The starting design was an antibody Fv set against a largely helical face of a 14-3-3 domain-containing protein from Rodentolepis nana.

Target sequence: MRYQSEVDTTNEEFKEKAREAYNEASSVASEVLSATNPVRLGLALNHSVFLYEIADDHKAACDMAHATLQEAVANLSETKKEGQPEVCIILQLLRDNLSIWSTDSVEDE

Starting design: VH: EVQLVESGGGLVQPGGSLRLSCAASGFTSELAYYHWVRQAPGKGLEWVAYIFTYFDHTSYADSVKGRFTISADTSKNTAYLQMNSLRAEDTAVYYCARNDFLTPPYFEYWGQGTLVTVSS VL: DIQMTQSPSSLSASVGDRVTITCRASQSIYNLLAWYQQKPGKAPKLLIYSASRLQSGVPSRFSGSRSGTDFTLTISSLQPEDFATYYCQQYLSGRYTFGQGTKVEIK

Structure prediction before any mutation:
């Protein structure tokens, strides 16, 4: 029991450090990178996966993926660019994750 | 009302070329994936290719890679499939399918198909 | 490419029977699977998306389920208009593949 409590506390400390790191990185990315930048999109993907899989915050994960997709779509129309396969792939992954995650939700929400 | 209309099918000799068109109407978003899915007579469905509009991002099935080219003209809401070096096994009804960019690619909208026959 | 193995290839059943069609994916595709109905001379019609979500306008006798990489389409009480060929389709990012189809014949 005491060993389990100490392991649980350490696990929560790693989660909180990771959450803080992701929050800071995402804040910086949103300030300095465009909404369609593949580095910003890749960070948003990894951040949302952390929220879902590690932090067990499914609502925050879905909200981040959805907001990232919506903002990217709005900027794609304005900046139309050929030959950015990373952007297309990352957006597909965000869309797929959102689809997977929404079917895990309670239907009466 | 949303609609997809394929055209350009016909009879062609092996080694020949043909260009299919898929005209879309009634959709509210310009950002979309267009897919071609074919069905040989008496056979199942085979996904052929897609294009994501505006970026010209494409993907092809191995059976057609290097011979077929998918393209789109967003100003005309039309996708195209250029088919070169046609073979008898390319004989099929070719369906166009479309999904909006934010929607995963399960195919809610299909055209009625256009028949391509490759024979000597 | 992700292979979709659909079974059976065909089946015969009576009106009112419970019909079960299965697809197995060659790797994990999560819940990214759709089911289609196709009648002769017609384009396919979407029935189920996300493995278990019923498309708008599709009768409630159709349902879908997932267990790992095994997916099932169930028709709880077969109707005469359900004579058709049914296809599963995976839509994990990349290339999209269909099962070979299951022809349902009504006796």
């Amino acid at each position: 029991m005491r060993y389990q409590s100490e392991v649980d506390t350490t696990n929560e400390e790693f989660k909180e450090k990771a959450r803080e790191a992701y929050n800071e990185a995402s804040s910086v990315a949103s300030e300095v990178l465009s909404a369609t930048n593949p580095v910003r999109l890749g960070l948003a993907l990894n951040h949302s996966v952390f929220l879902y899989e590690i932090a067990d915050d499914h609502k925050a994960a879905c909200d981040m993926a959805h907001a990232t997709l919506q903002e990217a779509v709005a900027n794609l129309s304005e900046t139309k660019k050929e030959g950015q396969p990373e952007v297309c792939i990352i957006l597909q992954l965000l869309r797929d994750n959102l689809s997977i995650w929404s079917t895990d939700s309670v239907e009466d929400e | 009302e949303v609609q997809l209309v394929e055209s350009g099918g016909g009879l062609v000799q092996p080694g020949g070329s043909l260009r299919l068109s898929c005209a879309a109407s009634g959709f509210t978003s310009e950002l979309a994936y267009y897919h071609w899915v074919r069905q040989a007579p008496g056979k199942g469905l085979e996904w052929v290719a897609y294009i994501f509009t505006y970026f010209d991002h494409t993907s092809y099935a191995d059976s057609v890679k290097g011979r077929f080219t998918i393209s789109a003209d967003t100003s005309k809401n039309t996708a195209y499939l250029q088919m070169n070096s046609l073979r008898a096994e390319d004989t099929a009804v070719y369906y166009c399918a479309r999904n909006d960019f934010l929607t995963p690619p399960y195919f809610e909208y299909w055209g009625q198909g256009t028949l391509v026959t490759v024979s000597s | 490419d992700i292979q979709m193995t659909q079974s059976p290839s065909s089946l015969s059943a009576s009106v009112g029977d419970r019909v079960t069609i299965t697809c197995r994916a060659s790797q994990s595709i999560y819940n990214l699977l759709a089911w289609y109905q196709q009648k002769p001379g017609k384009a396919p019609k979407l029935l189920i998306y996300s493995a278990s979500r019923l498309q708008s306008g599709v009768p409630s006798r159709f349902s879908g389920s997932r267990s790992g990489t095994d997916f099932t389409l169930t028709i709880s009480s077969l109707q005469p208009e359900d004579f058709a060929t049914y296809y599963c389709q995976q839509y994990l990012s990349g290339r999209y593949t269909f099962g070979q189809g299951t022809k349902v014949e009504i006796k």

All structures and binding outcomes here were predicted by computation, and none was measured. Numbering runs sequentially along each chain; antibody residues carry VH or VL, and unprefixed residues belong to the target.

In CDR-H3, VH F101 and VH L102 covered a hydrophobic patch formed by L69, V73, L76 and L91. VH F52, VH F55 and VH H57 of CDR-H2 gathered around C88, and VH Y33 hydrogen-bonded to Q92. The light chain lay farther along the target, with VL Y30 and VL L32 against I100 and VL R53 in a salt bridge with E107.

The first mutant, VH F52L, came out far ahead of the starting design in the prediction. The phenylalanine had rested on C88, whereas the leucine met Q92, and the pose shifted. VH Y33 gained a hydrogen bond to R95, VH F55 reached L91 and VH F101 reached Q92, while VH P104 left R95 and VL N31 lost its hydrogen bond to T103. The smaller side chain probably let the heavy-chain loops settle better against the helix. This mutant became the parent sequence.

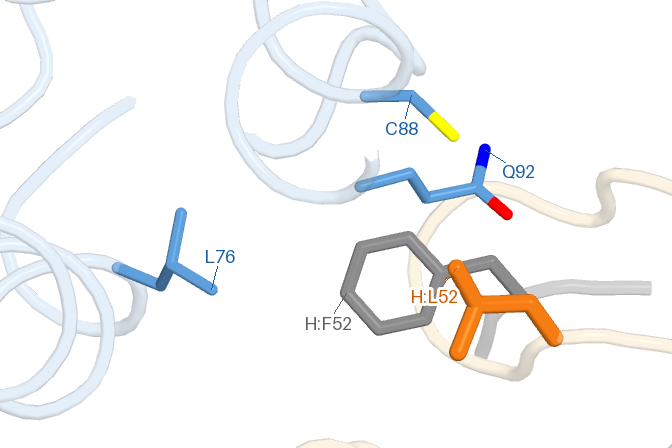
VH F52L beside L76, C88 and Q92, with the old side chain gray, the new one orange and target residues blue. These views use one predicted model apiece and draw its polar contacts as dashes; the text follows the consensus of the predictions, so the two can differ.

VH L31P with VH Y33F, both in CDR-H1, ranked worse and was not kept. The proline touched L76 where the leucine had touched V73. The phenylalanine stayed against R95 but, lacking a hydroxyl, lost the hydrogen bonds to Q92 and R95; VH F101 also lost its packing against R95. The cost could have come from either the missing polar contacts or proline's restriction of the backbone.

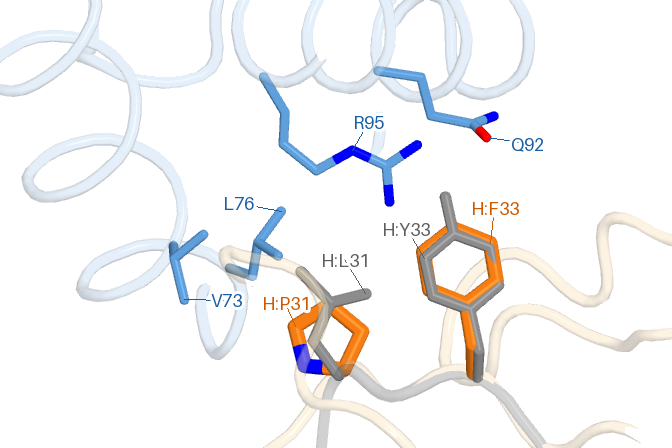
VH L31P and VH Y33F with V73, L76, Q92 and R95.

With VH E30I and VL N31L, predicted binding improved. The CDR-H1 glutamate had lacked a stable partner, and the isoleucine grazed L76 and E78. Nearby, VH L31 moved from V73 to L76, and VH Y54 gained a hydrogen bond to the S77 backbone. In CDR-L1, the new leucine kept contact with T103 and added E107. Removing a negative charge near E78 may have helped, as may the broader light-chain contact. Both substitutions entered the parent sequence.

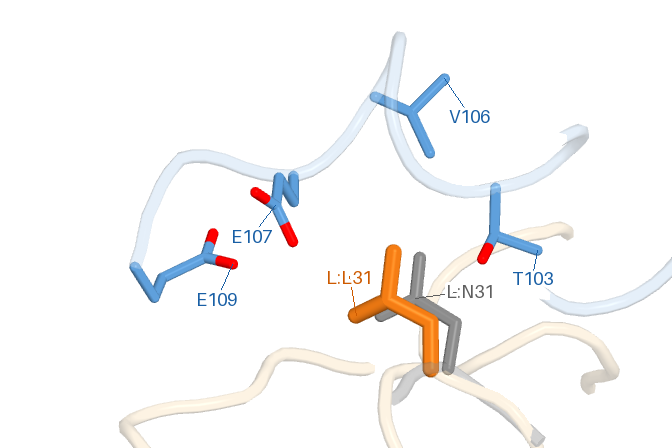
VL N31L with T103, V106, E107 and E109.

VL L32Y fell far behind the parent sequence in the prediction. This CDR-L1 leucine had lain against S99. Tyrosine preserved that contact and added hydrogen bonds to the S99 backbone and T103, but VL L92 lost its hold on I100. The larger ring may have disturbed neighboring packing, and hydrogen bonds that merely replace those to water often repay little.

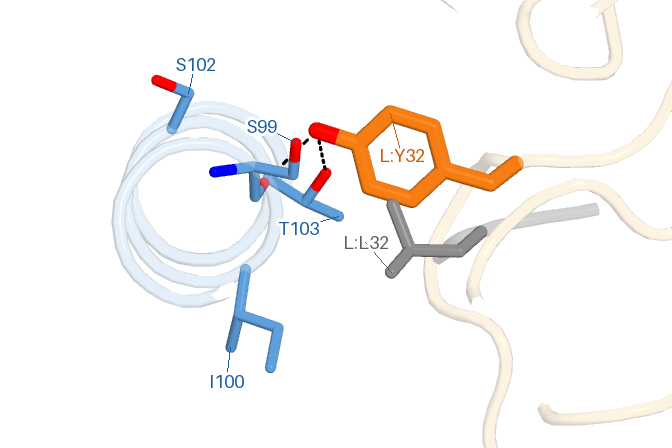
VL L32Y with S99, I100, S102 and T103.

VH F101H was much less likely to bind, by the model. The phenylalanine had lain among L69, V73, L91, Q92 and R95. Histidine retained L91 and R95, including the bond from its own backbone to R95, and added a hydrogen bond to the L91 backbone. It gave up L69, V73 and Q92, however, and VH L102 also lost V73. A smaller, polar ring seemed a poor match for this hydrophobic patch.

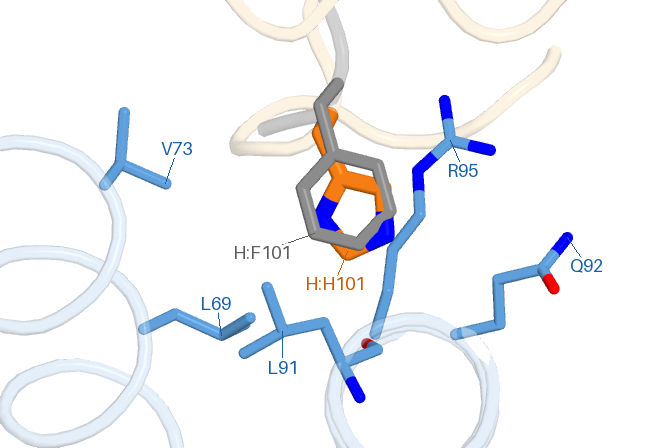
VH F101H among L69, V73, L91, Q92 and R95.

VL Y30W left predicted binding essentially unchanged. Tyrosine and tryptophan both leaned on I100 from CDR-L1, and the larger ring found no additional partner. Either aromatic side chain seemed sufficient to cover the isoleucine, and the parent sequence kept its tyrosine.

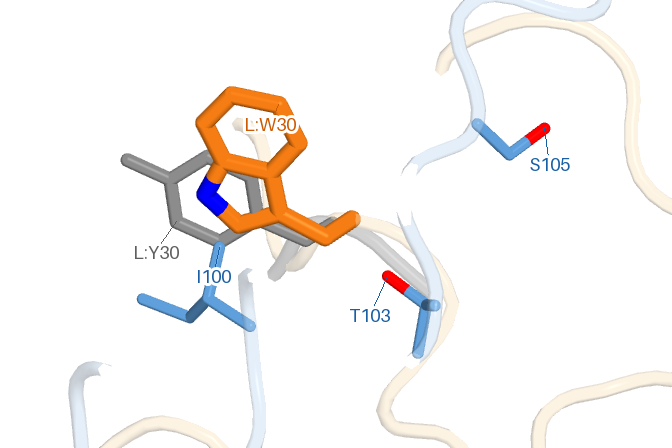
VL Y30W with I100, T103 and S105.

The mutant VH F101N showed reduced binding in the prediction. Of the phenylalanine's partners only V73 remained, and the backbone hydrogen bond to R95 disappeared. VH L102 shifted from V73 toward L91 and R95, perhaps partly filling the vacancy. Like histidine, the short amide apparently could not replace a broad nonpolar surface.

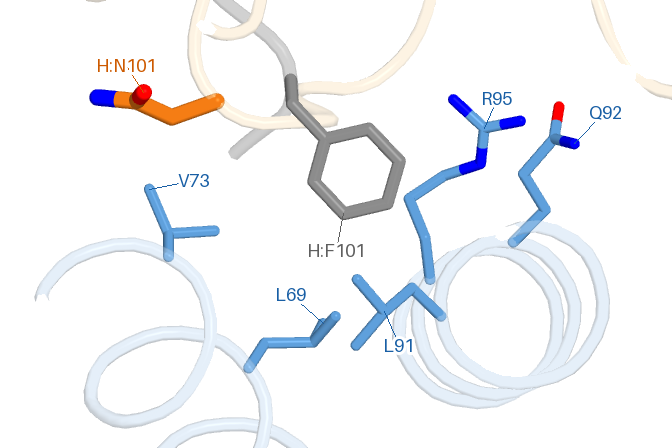
VH F101N among L69, V73, L91, Q92 and R95.

Combining VH Y54Q with VH F101A gave a mutant that ranked far worse. In the parent sequence, the CDR-H2 tyrosine had lain along L76, S77 and K81 and hydrogen-bonded to the backbones of S77 and K80. The mutant could not be placed reliably on the target, so its contacts were unknown. Removing two well-engaged rings probably stripped away much of the packing, although their shares of the loss could not be separated.

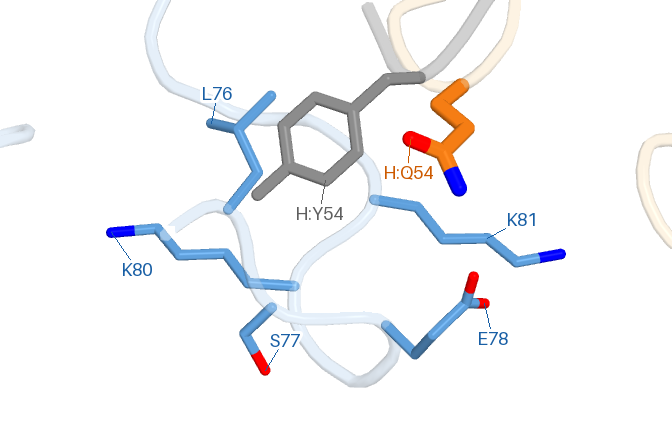
VH Y54Q, laid onto the pose of the parent sequence, with L76, S77, E78, K80 and K81.

VH Y54G together with VL L31T came out far behind in the prediction. Glycine gave up the tyrosine's packing and hydrogen bonds and only brushed K81, E82 and G83. The threonine held neither T103 nor E107. VH F55 moved onto L76 as VH L31 returned to V73, and VH F101 lost its packing against R95. Contact had thinned in two separate regions, and either could have accounted for the decline.

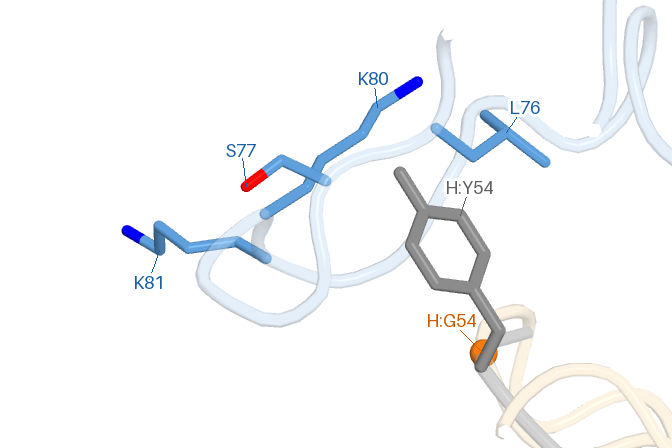
VH Y54G with L76, S77, K80 and K81.

For VH F101Y with VH L102Q, predicted binding was sharply reduced. Tyrosine kept all the phenylalanine's partners and added hydrogen bonds to the backbones of L91 and Q92. Glutamine, replacing a leucine that had covered L69 and V73, merely skimmed L69 and Q70. Both substitutions brought polar groups to the hydrophobic patch, so the penalty may have reflected the lost leucine packing, the burial of a hydroxyl, or both.

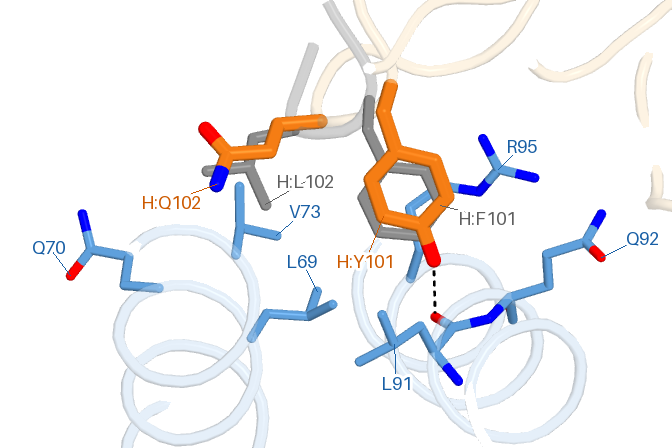
VH F101Y and VH L102Q with L69, Q70, V73, L91, Q92 and R95.

VL L31E ranked about level with the parent sequence and was not adopted. Glutamate remained against T103 but no longer met E107, as might be expected of like charges. The contact with E107 therefore appeared dispensable, and the position did not seem to require a hydrophobic side chain.

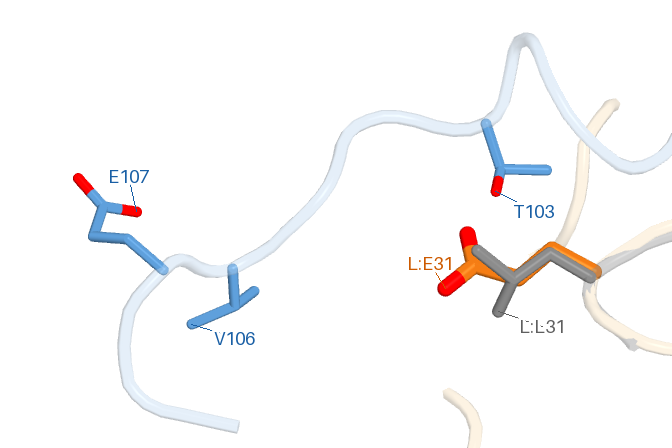
VL L31E with T103, V106 and E107.

VH D56S made no appreciable difference to the prediction. Neither aspartate nor serine formed a lasting contact with the target from this CDR-H2 position, which probably explained why the charge mattered so little. The aspartate stayed.

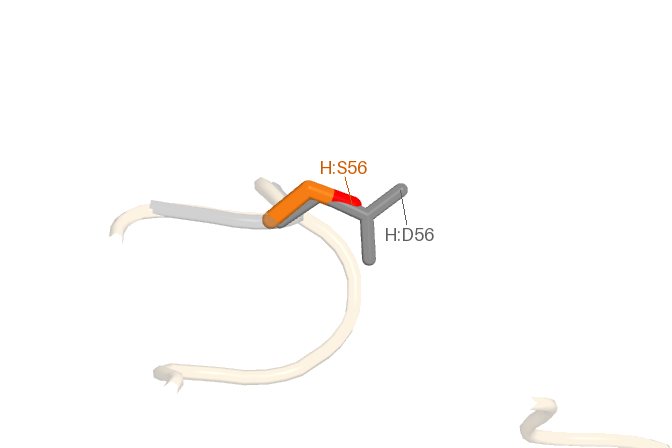
VH D56S, with no target residue close enough to be drawn.

The mutant carrying VH L52F and VH L102T was far less likely to bind, by the model. The restored phenylalanine touched C88 as well as Q92, while the threonine lost L69 and V73 and found nothing in their place. Phenylalanine at VH 52 had already compared poorly with leucine, so the reversal was a plausible contributor. A short, polar residue at VH 102 may have added to the cost by uncovering part of the hydrophobic patch.

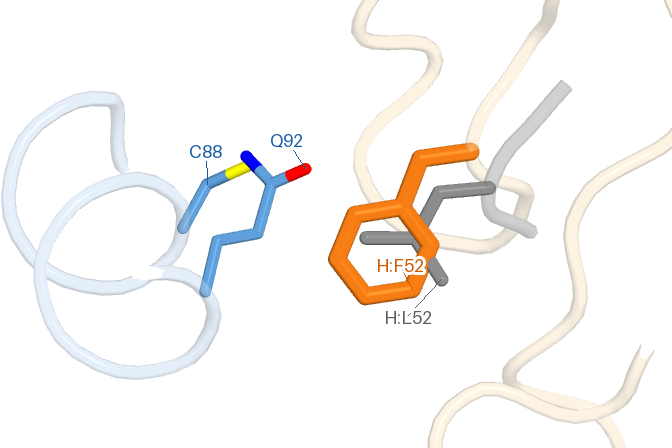
VH L52F with C88 and Q92.

With VH Y33L, predicted binding stayed about the same, and the substitution was not carried forward. Leucine lost the tyrosine's hydrogen bond to Q92 and made only glancing contact with R95, while VH F101 slipped off L69. The hydroxyl thus seemed inessential in this parent sequence. That cast some suspicion on the proline in the earlier CDR-H1 double mutant, though both the background and the replacement at VH 33 had differed.

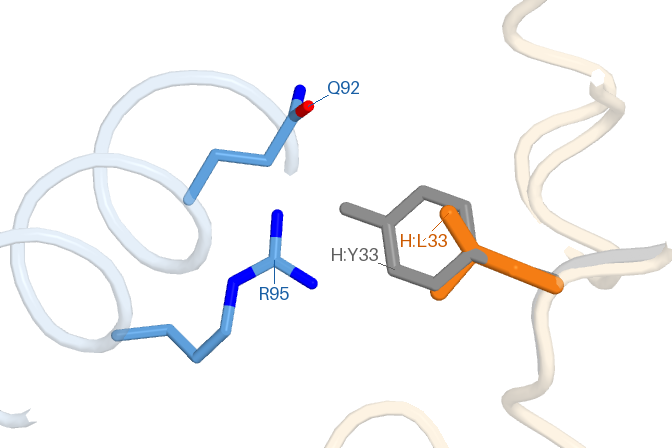
VH Y33L with Q92 and R95.

VL Y30I ranked worse than the parent sequence. Isoleucine still met I100, but VL L32 parted from S99 and, across the interface, VH Y54 lost its hydrogen bond to the S77 backbone. Since tryptophan had been tolerated, a broad aromatic face may have seated the antibody better than a compact, branched side chain did.

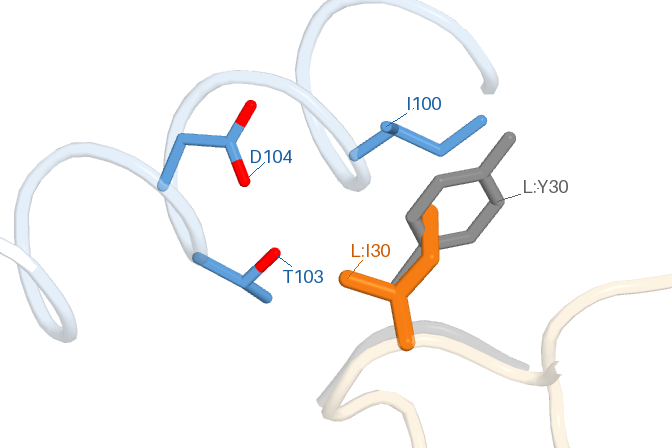
VL Y30I with I100, T103 and D104.

VH N99I came out ahead in the prediction and joined the parent sequence. Asparagine and isoleucine alike made only marginal contact with R95, so the contacts did not explain the gain. An effect on the shape or internal packing of CDR-H3 was one possibility.

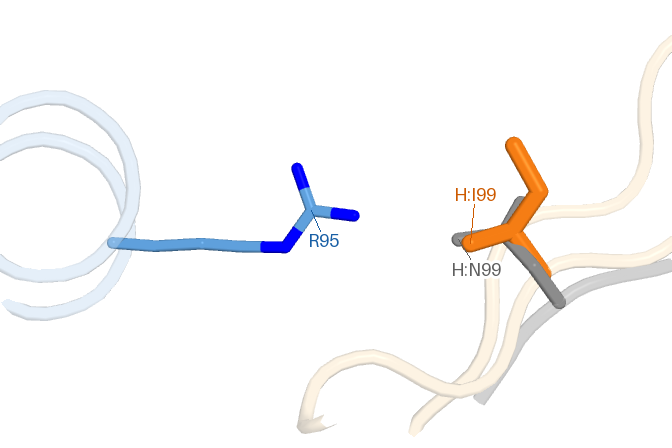
VH N99I beside R95.

Pairing VH Y54G with VH P104R greatly reduced predicted binding. The tyrosine had rested on L76 in the new parent sequence; glycine made no stable contact, and VH F55 took up a place against L76. At VH 104 in CDR-H3, neither proline nor arginine engaged the target consistently. The missing ring may have been responsible, but replacing the proline could also have loosened the loop.

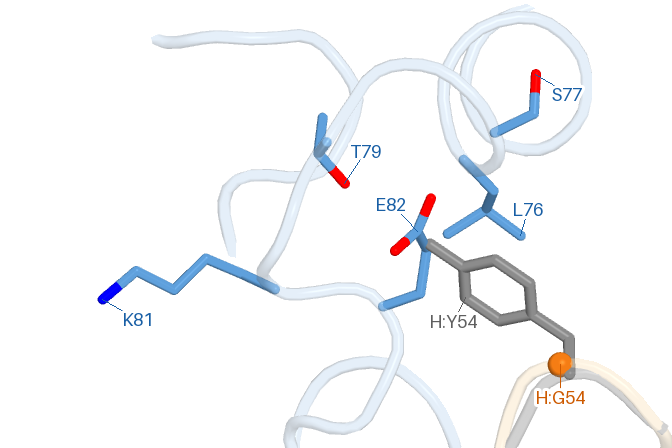
VH Y54G with L76, S77, T79, K81 and E82.

The best design overall was the mutant that added VH N99I to VH F52L, VH E30I and VL N31L. It ranked far better than the starting design, and its interface was predicted with confidence.

Final design: VH: EVQLVESGGGLVQPGGSLRLSCAASGFTSILAYYHWVRQAPGKGLEWVAYILTYFDHTSYADSVKGRFTISADTSKNTAYLQMNSLRAEDTAVYYCARIDFLTPPYFEYWGQGTLVTVSS VL: DIQMTQSPSSLSASVGDRVTITCRASQSIYLLLAWYQQKPGKAPKLLIYSASRLQSGVPSRFSGSRSGTDFTLTISSLQPEDFATYYCQQYLSGRYTFGQGTKVEIK

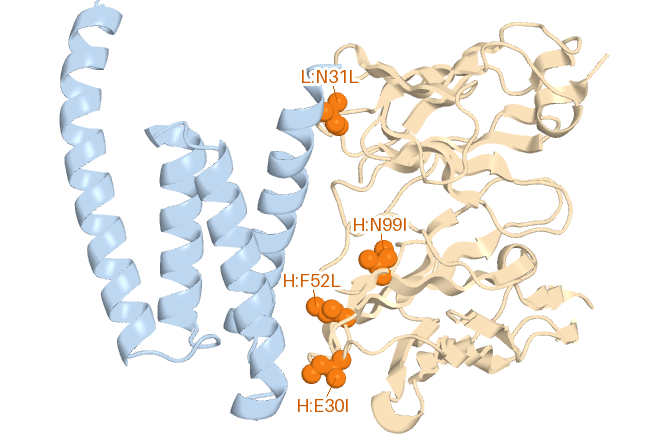
The whole final complex, with the target pale blue, the antibody pale orange and the side chains that differ from the start as orange spheres.

Against this target, the predictions favored a nonpolar heavy-chain core: phenylalanine at VH 101 against L69, L91, Q92 and R95, leucine at VH 102 against L69, Q70 and V73, and leucine rather than phenylalanine at VH 52 beside Q92. VH L31 and VH Y54 covered L76, while VH F55 and VH H57, which were never varied, flanked C88. Single substitutions supported the choices at VH 52 and VH 101, as well as isoleucine over asparagine at VH 99. The evidence for VH I30, VH Y54 and VH L102 came only from double mutants.

On the light chain, the predictions preferred an aromatic ring at VL 30 over I100, and leucine rather than tyrosine at VL 32 beside S99. There was latitude for glutamate at VL 31, leucine at VH 33 and serine at VH 56. The changes they disfavored most consistently were those that put polar side chains at VH 101 or VH 102 or removed the ring at VH 54, and added hydrogen bonds did not rescue the mutants that lost nonpolar packing.